# Edits to a minibinder against glutamate–tRNA ligase

The binder covered a surface of *Merdimmobilis hominis* glutamate–tRNA ligase where several helices meet a loop of proline, threonine, serine and glycine. Hydrophobic side chains lay there among charged ones and exposed backbone groups. All structures and binding outcomes below were computed, and none was measured in an assay.

Target sequence: MDFFDQLPEYETALYVHKKMKTTEEIALDSLKACLPVLETLPVWEETAIHDSMMALVEEKGIKNGQMLWPLRTALSGKPTSPGGAIELADILGREESIRRINKGIELLEKC

Starting binder, 69 residues: SNEDEEDDDEDQYLIDRHMRLIDKVILKPNPSTQPVVDYMKKKGYSDKQIKKVVDFMKDQMEFLRKMAQ

Structure prediction before any mutation:
Amino acid sequence: MDFFDQLPEYETALYVHKKMKTTEEIALDSLKACLPVLETLPVWEETAIHDSMMALVEEKGIKNGQMLWPLRTALSGKPTSPGGAIELADILGREESIRRINKGIELLEKC
Amino acid sequence: SNEDEEDDDEDQYLIDRHMRLIDKVILKPNPSTQPVVDYMKKKGYSDKQIKKVVDFMKDQMEFLRKMAQ
């Protein structure tokens, strides 16, 4: 069983990367922002997912890595993955992608 | 924000787009950045772009090495 079938357990430190300009706080904000967009996306395919995420980046006025790194981390739970954020979301499907994003939010919100 | 920070934004996207190749190389028993360098040169990427991806790979190799200790 590979990580596509089951999300590995992971540390929230994976969300932080200097080159992506992320912190746990930025990652949490980005995951919360992408949920309603992905939940309501009319069609689940790579181009539509890509365009919606890039539009969200532009709307929020953040850097590409500040959206893509948290998204990729939530979807894979790994320091690298067999695809970038958009490719992983497409392969996993909407339901599983949203489940993993919600798990990432849960982990980042622990007090 | 200065010009270097805007270039980082494009580099962040570039790294995400090449993550599949990065992951494949990094997980090998004897990992090397050279296959990624060779691929990106063949595709016409600049030395600067290639260096950014390689630097990211080195970050992740170090991270993985520390986890193994």

Each round edited the best design so far, called the parent, and was compared with it. Edits always refer to binder residues.

## The N-terminal loop and helix 1

In round 1, Glu10Ala was predicted to make the binder bind worse. This loop glutamate had no stable target contact, and alanine only grazed target Asn64, while binder Tyr13 gained contact with target Leu68. The contacts did not explain the decline, and the edit was dropped.

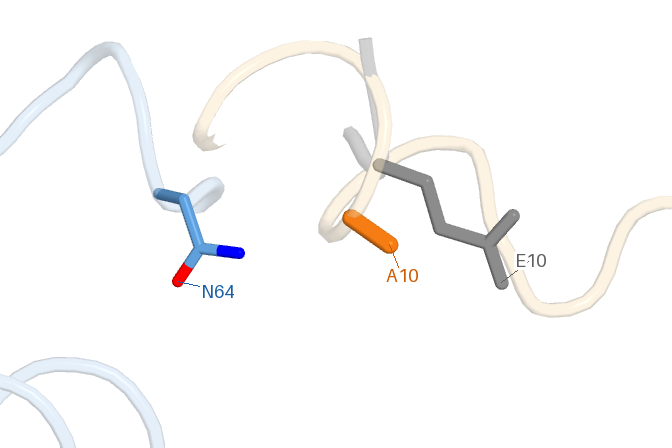
Glu10Ala beside target Asn64, with the old side chain gray, the new one orange and target residues blue, as in all close-ups. In every panel, a dashed line is a polar contact in that particular model; only those that persist from model to model count as bonds in the text.

After Tyr13Gln and Asp59Asn in round 2, the modelled binder held on far more loosely. In helix 1, Tyr13 had hydrogen-bonded to target His50 and lain against Met54 and Asn64. In helix 3, Asp59 had formed a salt bridge with target Lys19. The variant could not be placed reliably, so neither the lost ring nor the lost charge could be singled out.

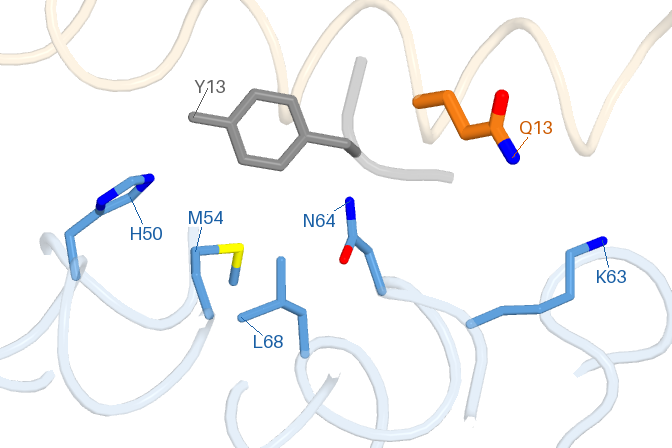
Tyr13Gln with target His50, Met54, Asn64 and Leu68.

With Ser1Trp and Tyr13Phe in round 3, predicted binding appeared greatly diminished. The terminal serine had no steady contact, and phenylalanine lacks the hydroxyl with which tyrosine can bond to target His50. Without a dependable model of the complex, the effects of that loss and of the bulky new terminus remained unresolved.

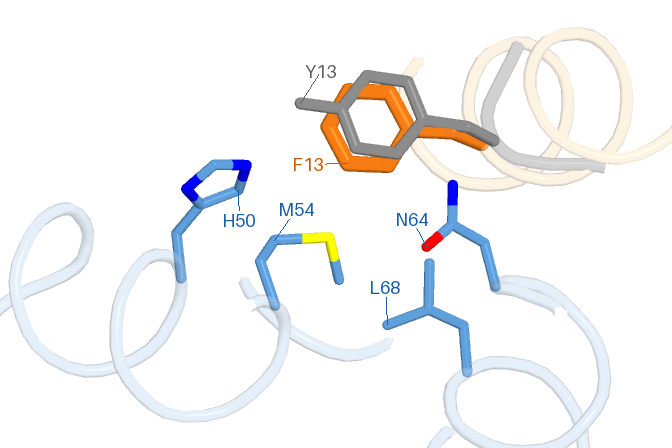
Tyr13Phe with target His50, Met54, Asn64 and Leu68.

Given Asp23Glu and Asp55Thr in round 4, the binder was expected to bind far worse, and its position became uncertain. Asp23, in helix 1, had hydrogen-bonded to target Thr80 and the Ser81 backbone while resting against Pro82. Asp55, in helix 3, had only brushed target Lys19. Glutamate keeps the charge but may have been too long for those bonds, although it was not tested alone.

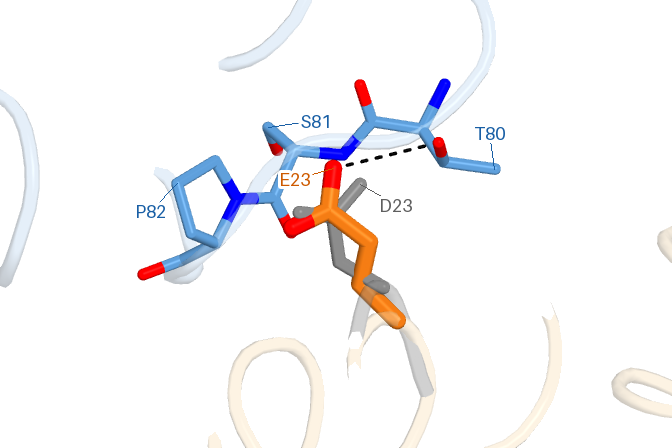
Asp23Glu with target Thr80, Ser81 and Pro82.

After Gln12Ala and Lys28Gln in round 5, the modelled grip was tighter, and this design became the parent. Gln12, in helix 1, had hydrogen-bonded to the backbone of target Lys19 and Gly65, whereas alanine lay lightly against Met20 and Gly65. Binder Tyr13 lost contact with target Asn64, and loop position 28 had no stable contact in either form. A small, helix-favoring residue may have fitted better at position 12, but the edits were not separated.

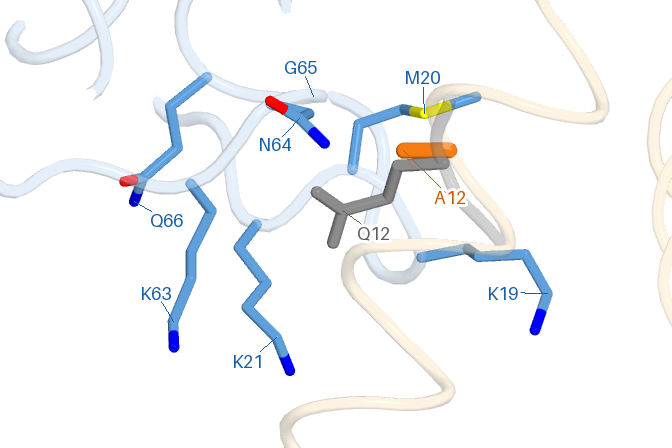
Gln12Ala with target Lys19, Met20, Asn64 and Gly65.

## Helices 1 and 3

With Phe56Tyr in round 6, computed binding appeared unaffected, and the parent was retained. The helix 3 ring still nestled against target His17, Met20 and Trp69, and now reached Lys19. Binder Ile26 gained contact with target Thr80, while binder Met19 lost Arg72, Thr80 and Ser81. The site seemed to accept a hydroxyl without rewarding it.

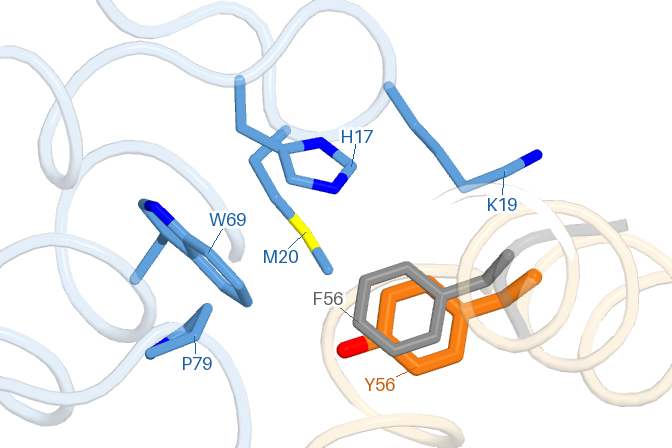
Phe56Tyr with target His17, Lys19, Met20 and Trp69.

In round 7, Asp23Leu and Phe63Val were predicted to make binding far worse, and no reliable complex emerged. Leucine could not supply the side-chain hydrogen bonds to target Thr80 and Ser81. Valine offered less surface than the helix 3 phenylalanine, which in the starting design had covered target Leu14 and Pro79. Either loss could have contributed.

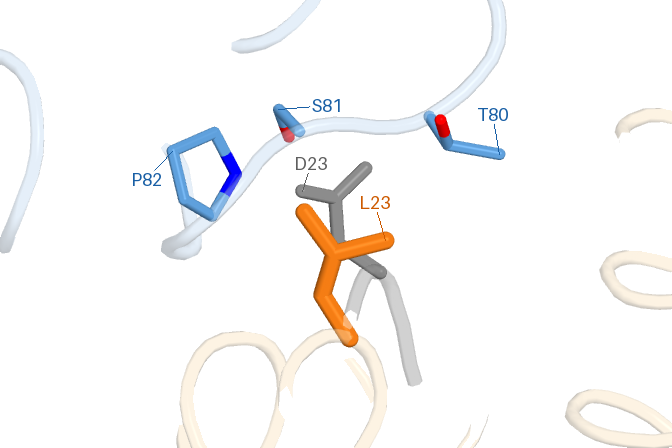
Asp23Leu with target Thr80, Ser81 and Pro82.

After Glu10Ala and Tyr13Glu in round 8, the binder held on more tightly in the model, and both edits were carried forward. Ala10 now rested against target Lys19, and Glu13 kept the hydrogen bond to His50 while giving up Met54. Binder Asp16 and Ile26 gained contact with target Ala85 and Thr80, respectively, while binder Asp9 lost Asn64 and Met19 lost Arg72. Since Glu10Ala alone had lowered predicted binding earlier, the gain probably depended on Glu13 or on the changed surroundings.

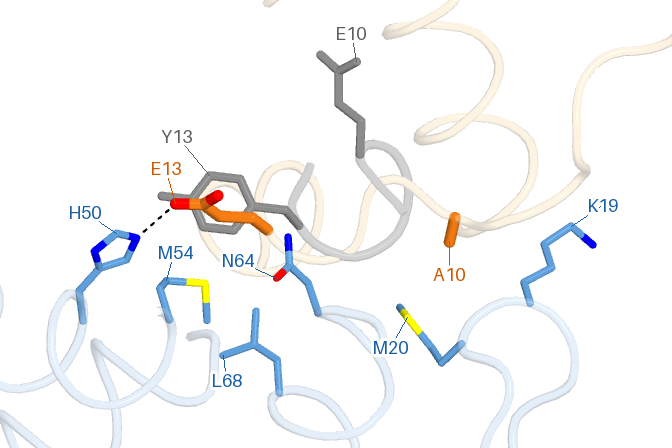
Tyr13Glu and Glu10Ala with target Lys19, Met20, His50 and Met54.

With Asp16Glu and Asp23Ala in round 9, predicted binding appeared sharply diminished, leaving no trustworthy placement. Asp16, in helix 1, had hydrogen-bonded to the backbone of target Ala85 and fitted against Leu68 and Gly84. Lengthening it while removing the Asp23 carboxylate may have disrupted the polar anchoring on both sides of target Pro82.

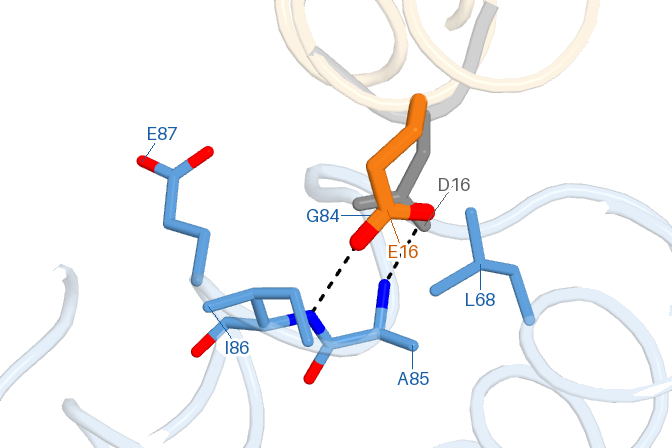
Asp16Glu with target Leu68, Gly84, Ala85 and Ile86.

Given Glu13Ile and Phe63Leu in round 10, the binder was expected to bind no differently, so the parent stayed. Isoleucine traded the bond to target His50 for contact with Met54 and Asn64, and binder Asp9 regained Asn64. Leu63 only skimmed target Pro79. The His50 bond therefore seemed dispensable here, perhaps offset by nonpolar contact.

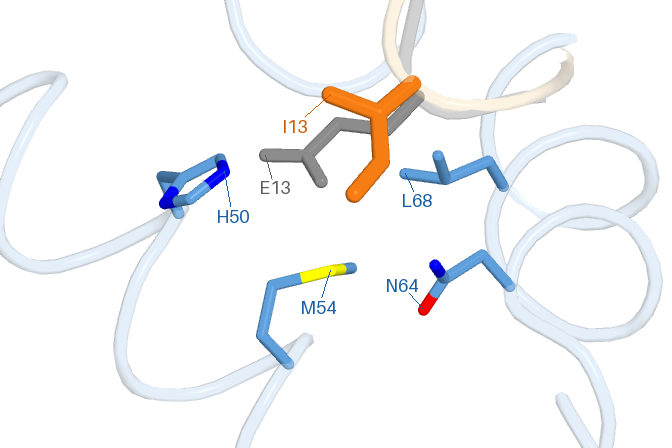
Glu13Ile with target His50, Met54 and Asn64.

After Asp7Ser and Asp59His in round 11, the modelled hold was about as tight as the parent's, and neither edit was kept. Loop position 7 had no lasting contact before or after. His59 gave up the salt bridge but still touched target Lys19 and hydrogen-bonded to His17, while binder Asp16 added a bond to the target Ile86 backbone. These interactions may have compensated for the missing charge.

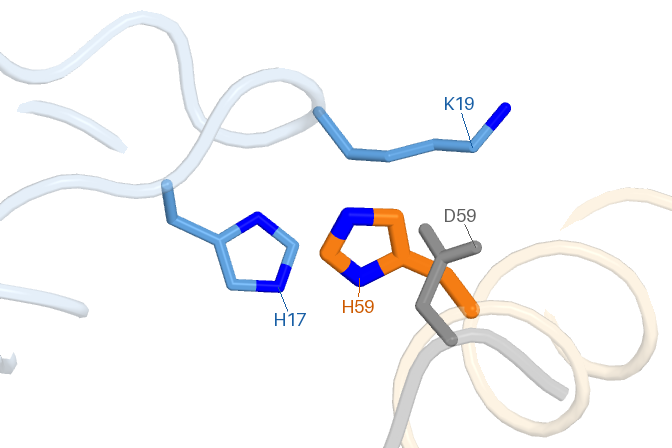
Asp59His with target His17 and Lys19.

With Ala12Asp and Met19Trp in round 12, computed binding appeared much diminished. Asp12 exchanged contact with target Met20 for a hydrogen bond to the Gly65 backbone. In helix 1, Met19 had lain over target Gly83 and Gly84, whereas tryptophan spread to Trp69, Arg72 and Thr80 and bonded to Ser81. Binder Phe56 and Met67 also gained contacts, but Glu13, Ile15 and Asp23 lost their packing against target His50, Met20 and Pro82, respectively. The added bulk or charge may have displaced helix 1.

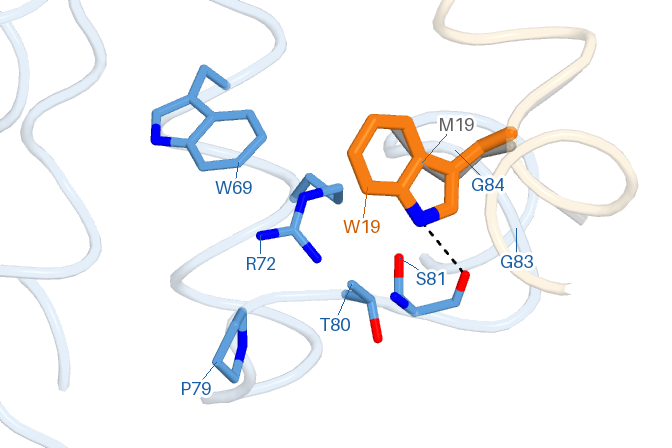
Met19Trp with target Trp69, Arg72, Thr80, Ser81 and Gly83.

## The rim and the N-terminal loop

In round 13, Leu27Val was predicted to leave binding essentially unchanged, and it was not adopted. Both side chains, at the end of helix 1, made only glancing contact with target Thr80, so the smaller one probably had little to lose.

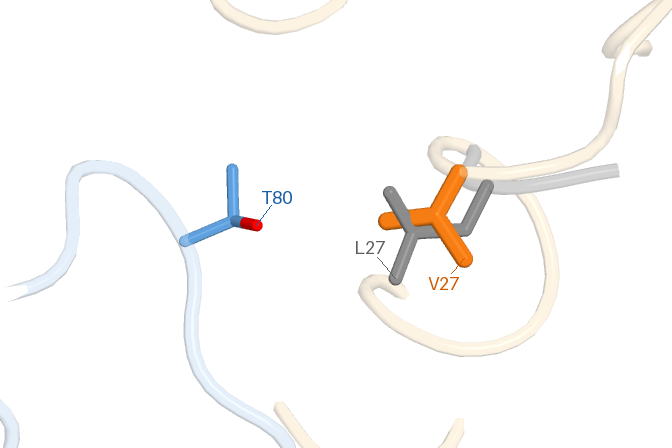
Leu27Val beside target Thr80.

After Glu5Leu in round 14, the binder was computed to hold on more tightly, and it became the parent. Neither residue made steady target contact. Instead, binder Glu3 settled against target Lys63 and Asn64 and hydrogen-bonded to the Asn64 backbone. The benefit seemed indirect, perhaps because removing a charge let this acidic loop rearrange.

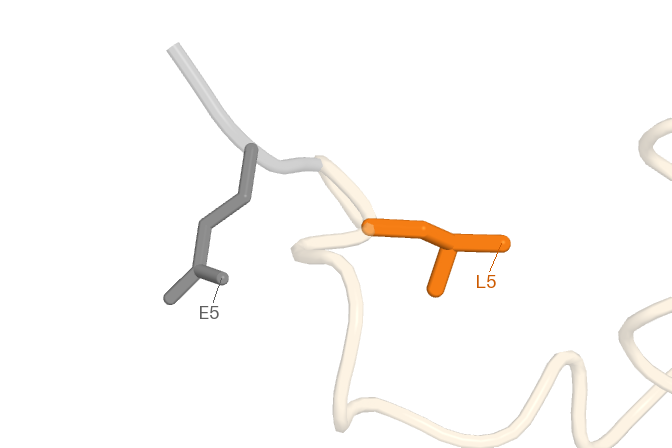
Glu5Leu, with the old binder laid onto the new pose and no target residue close enough to draw.

With Ile15Arg and Met19Leu in round 15, predicted binding appeared severely diminished, and the binder had no well-defined position. Arginine put a charge where Ile15, in helix 1, had made hydrophobic contact with target Met20. Branched leucine may also have fitted target Gly83 and Gly84 less well than flexible methionine. The two effects could not be separated.

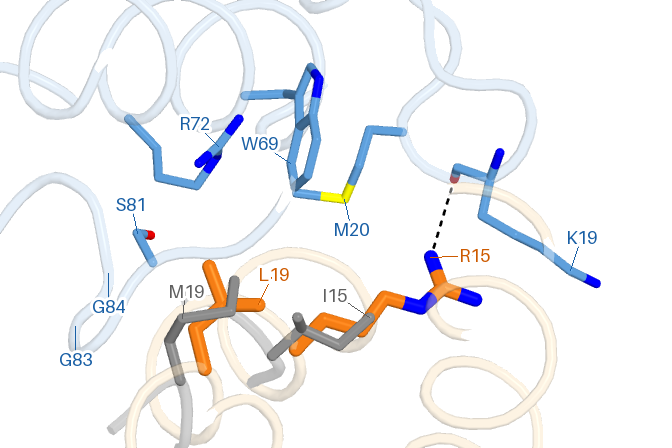
Met19Leu and Ile15Arg with target Met20, Trp69, Gly83 and Gly84.

Given Asp8Phe and Ile26Met in round 16, the binder was expected to bind far worse. Phe8 lay against target Lys63, abandoning the aspartate's salt bridge with Lys21, and binder Glu3 lost its hold on Lys63 and Asn64. Met26 touched target Thr80 more lightly than isoleucine had. Binder Asp9 gained a backbone bond to target Asn64, and binder Met19 regained Arg72 and Thr80, but these apparently did not compensate.

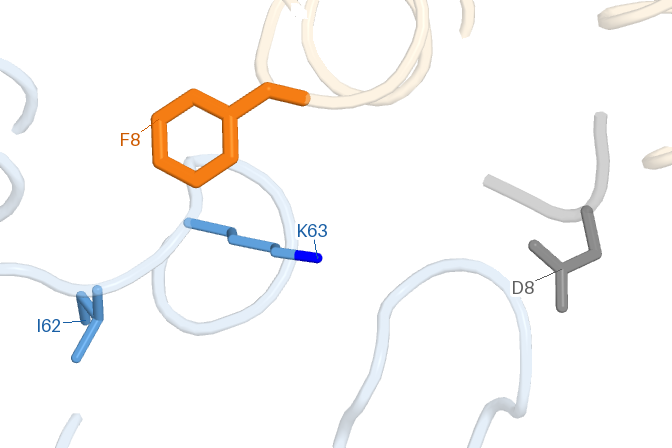
Asp8Phe near target Ile62 and Lys63, with the old binder laid onto the new pose.

## The resulting design

The best design came from round 14 and carried Glu5Leu, Glu10Ala, Gln12Ala, Tyr13Glu and Lys28Gln. Its interface was modelled with confidence, and it was predicted to bind far better than the starting binder.

Final sequence: SNEDLEDDDADAELIDRHMRLIDKVILQPNPSTQPVVDYMKKKGYSDKQIKKVVDFMKDQMEFLRKMAQ

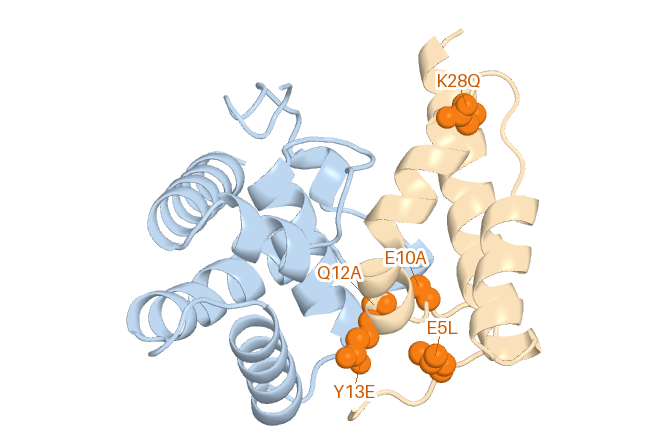
The final complex, with the target pale blue, the binder pale orange and side chains that differ from the start as orange spheres.

## What the target asks of a binder

The predictions favored a helix 1 with short carboxylates at positions 16 and 23, bonded to the target's Ala85–Ile86 backbone and Thr80–Ser81, respectively. Binder Arg20 paired with target Glu87, Ile15 met Met20, and Met19 covered Gly83 and Gly84. Alanine suited position 12, and position 13 accommodated glutamate or isoleucine.

In helix 3, the models favored keeping an aromatic ring at position 56 against target His17, Met20 and Trp69, and nonpolar side chains at 63, 64 and 67 along Pro79 and Thr80. Position 59 accepted aspartate or histidine. In the N-terminal loop, they favored acidic residues at 3, 8 and 9 near target Lys21 and Lys63, with leucine at 5 and, in this setting, alanine at 10.

The predictions argued against replacing Asp23 or Met19, lengthening Asp16, charging positions 12 or 15, or making position 8 aromatic. Each warning came from paired edits, so the individual contributions remained uncertain.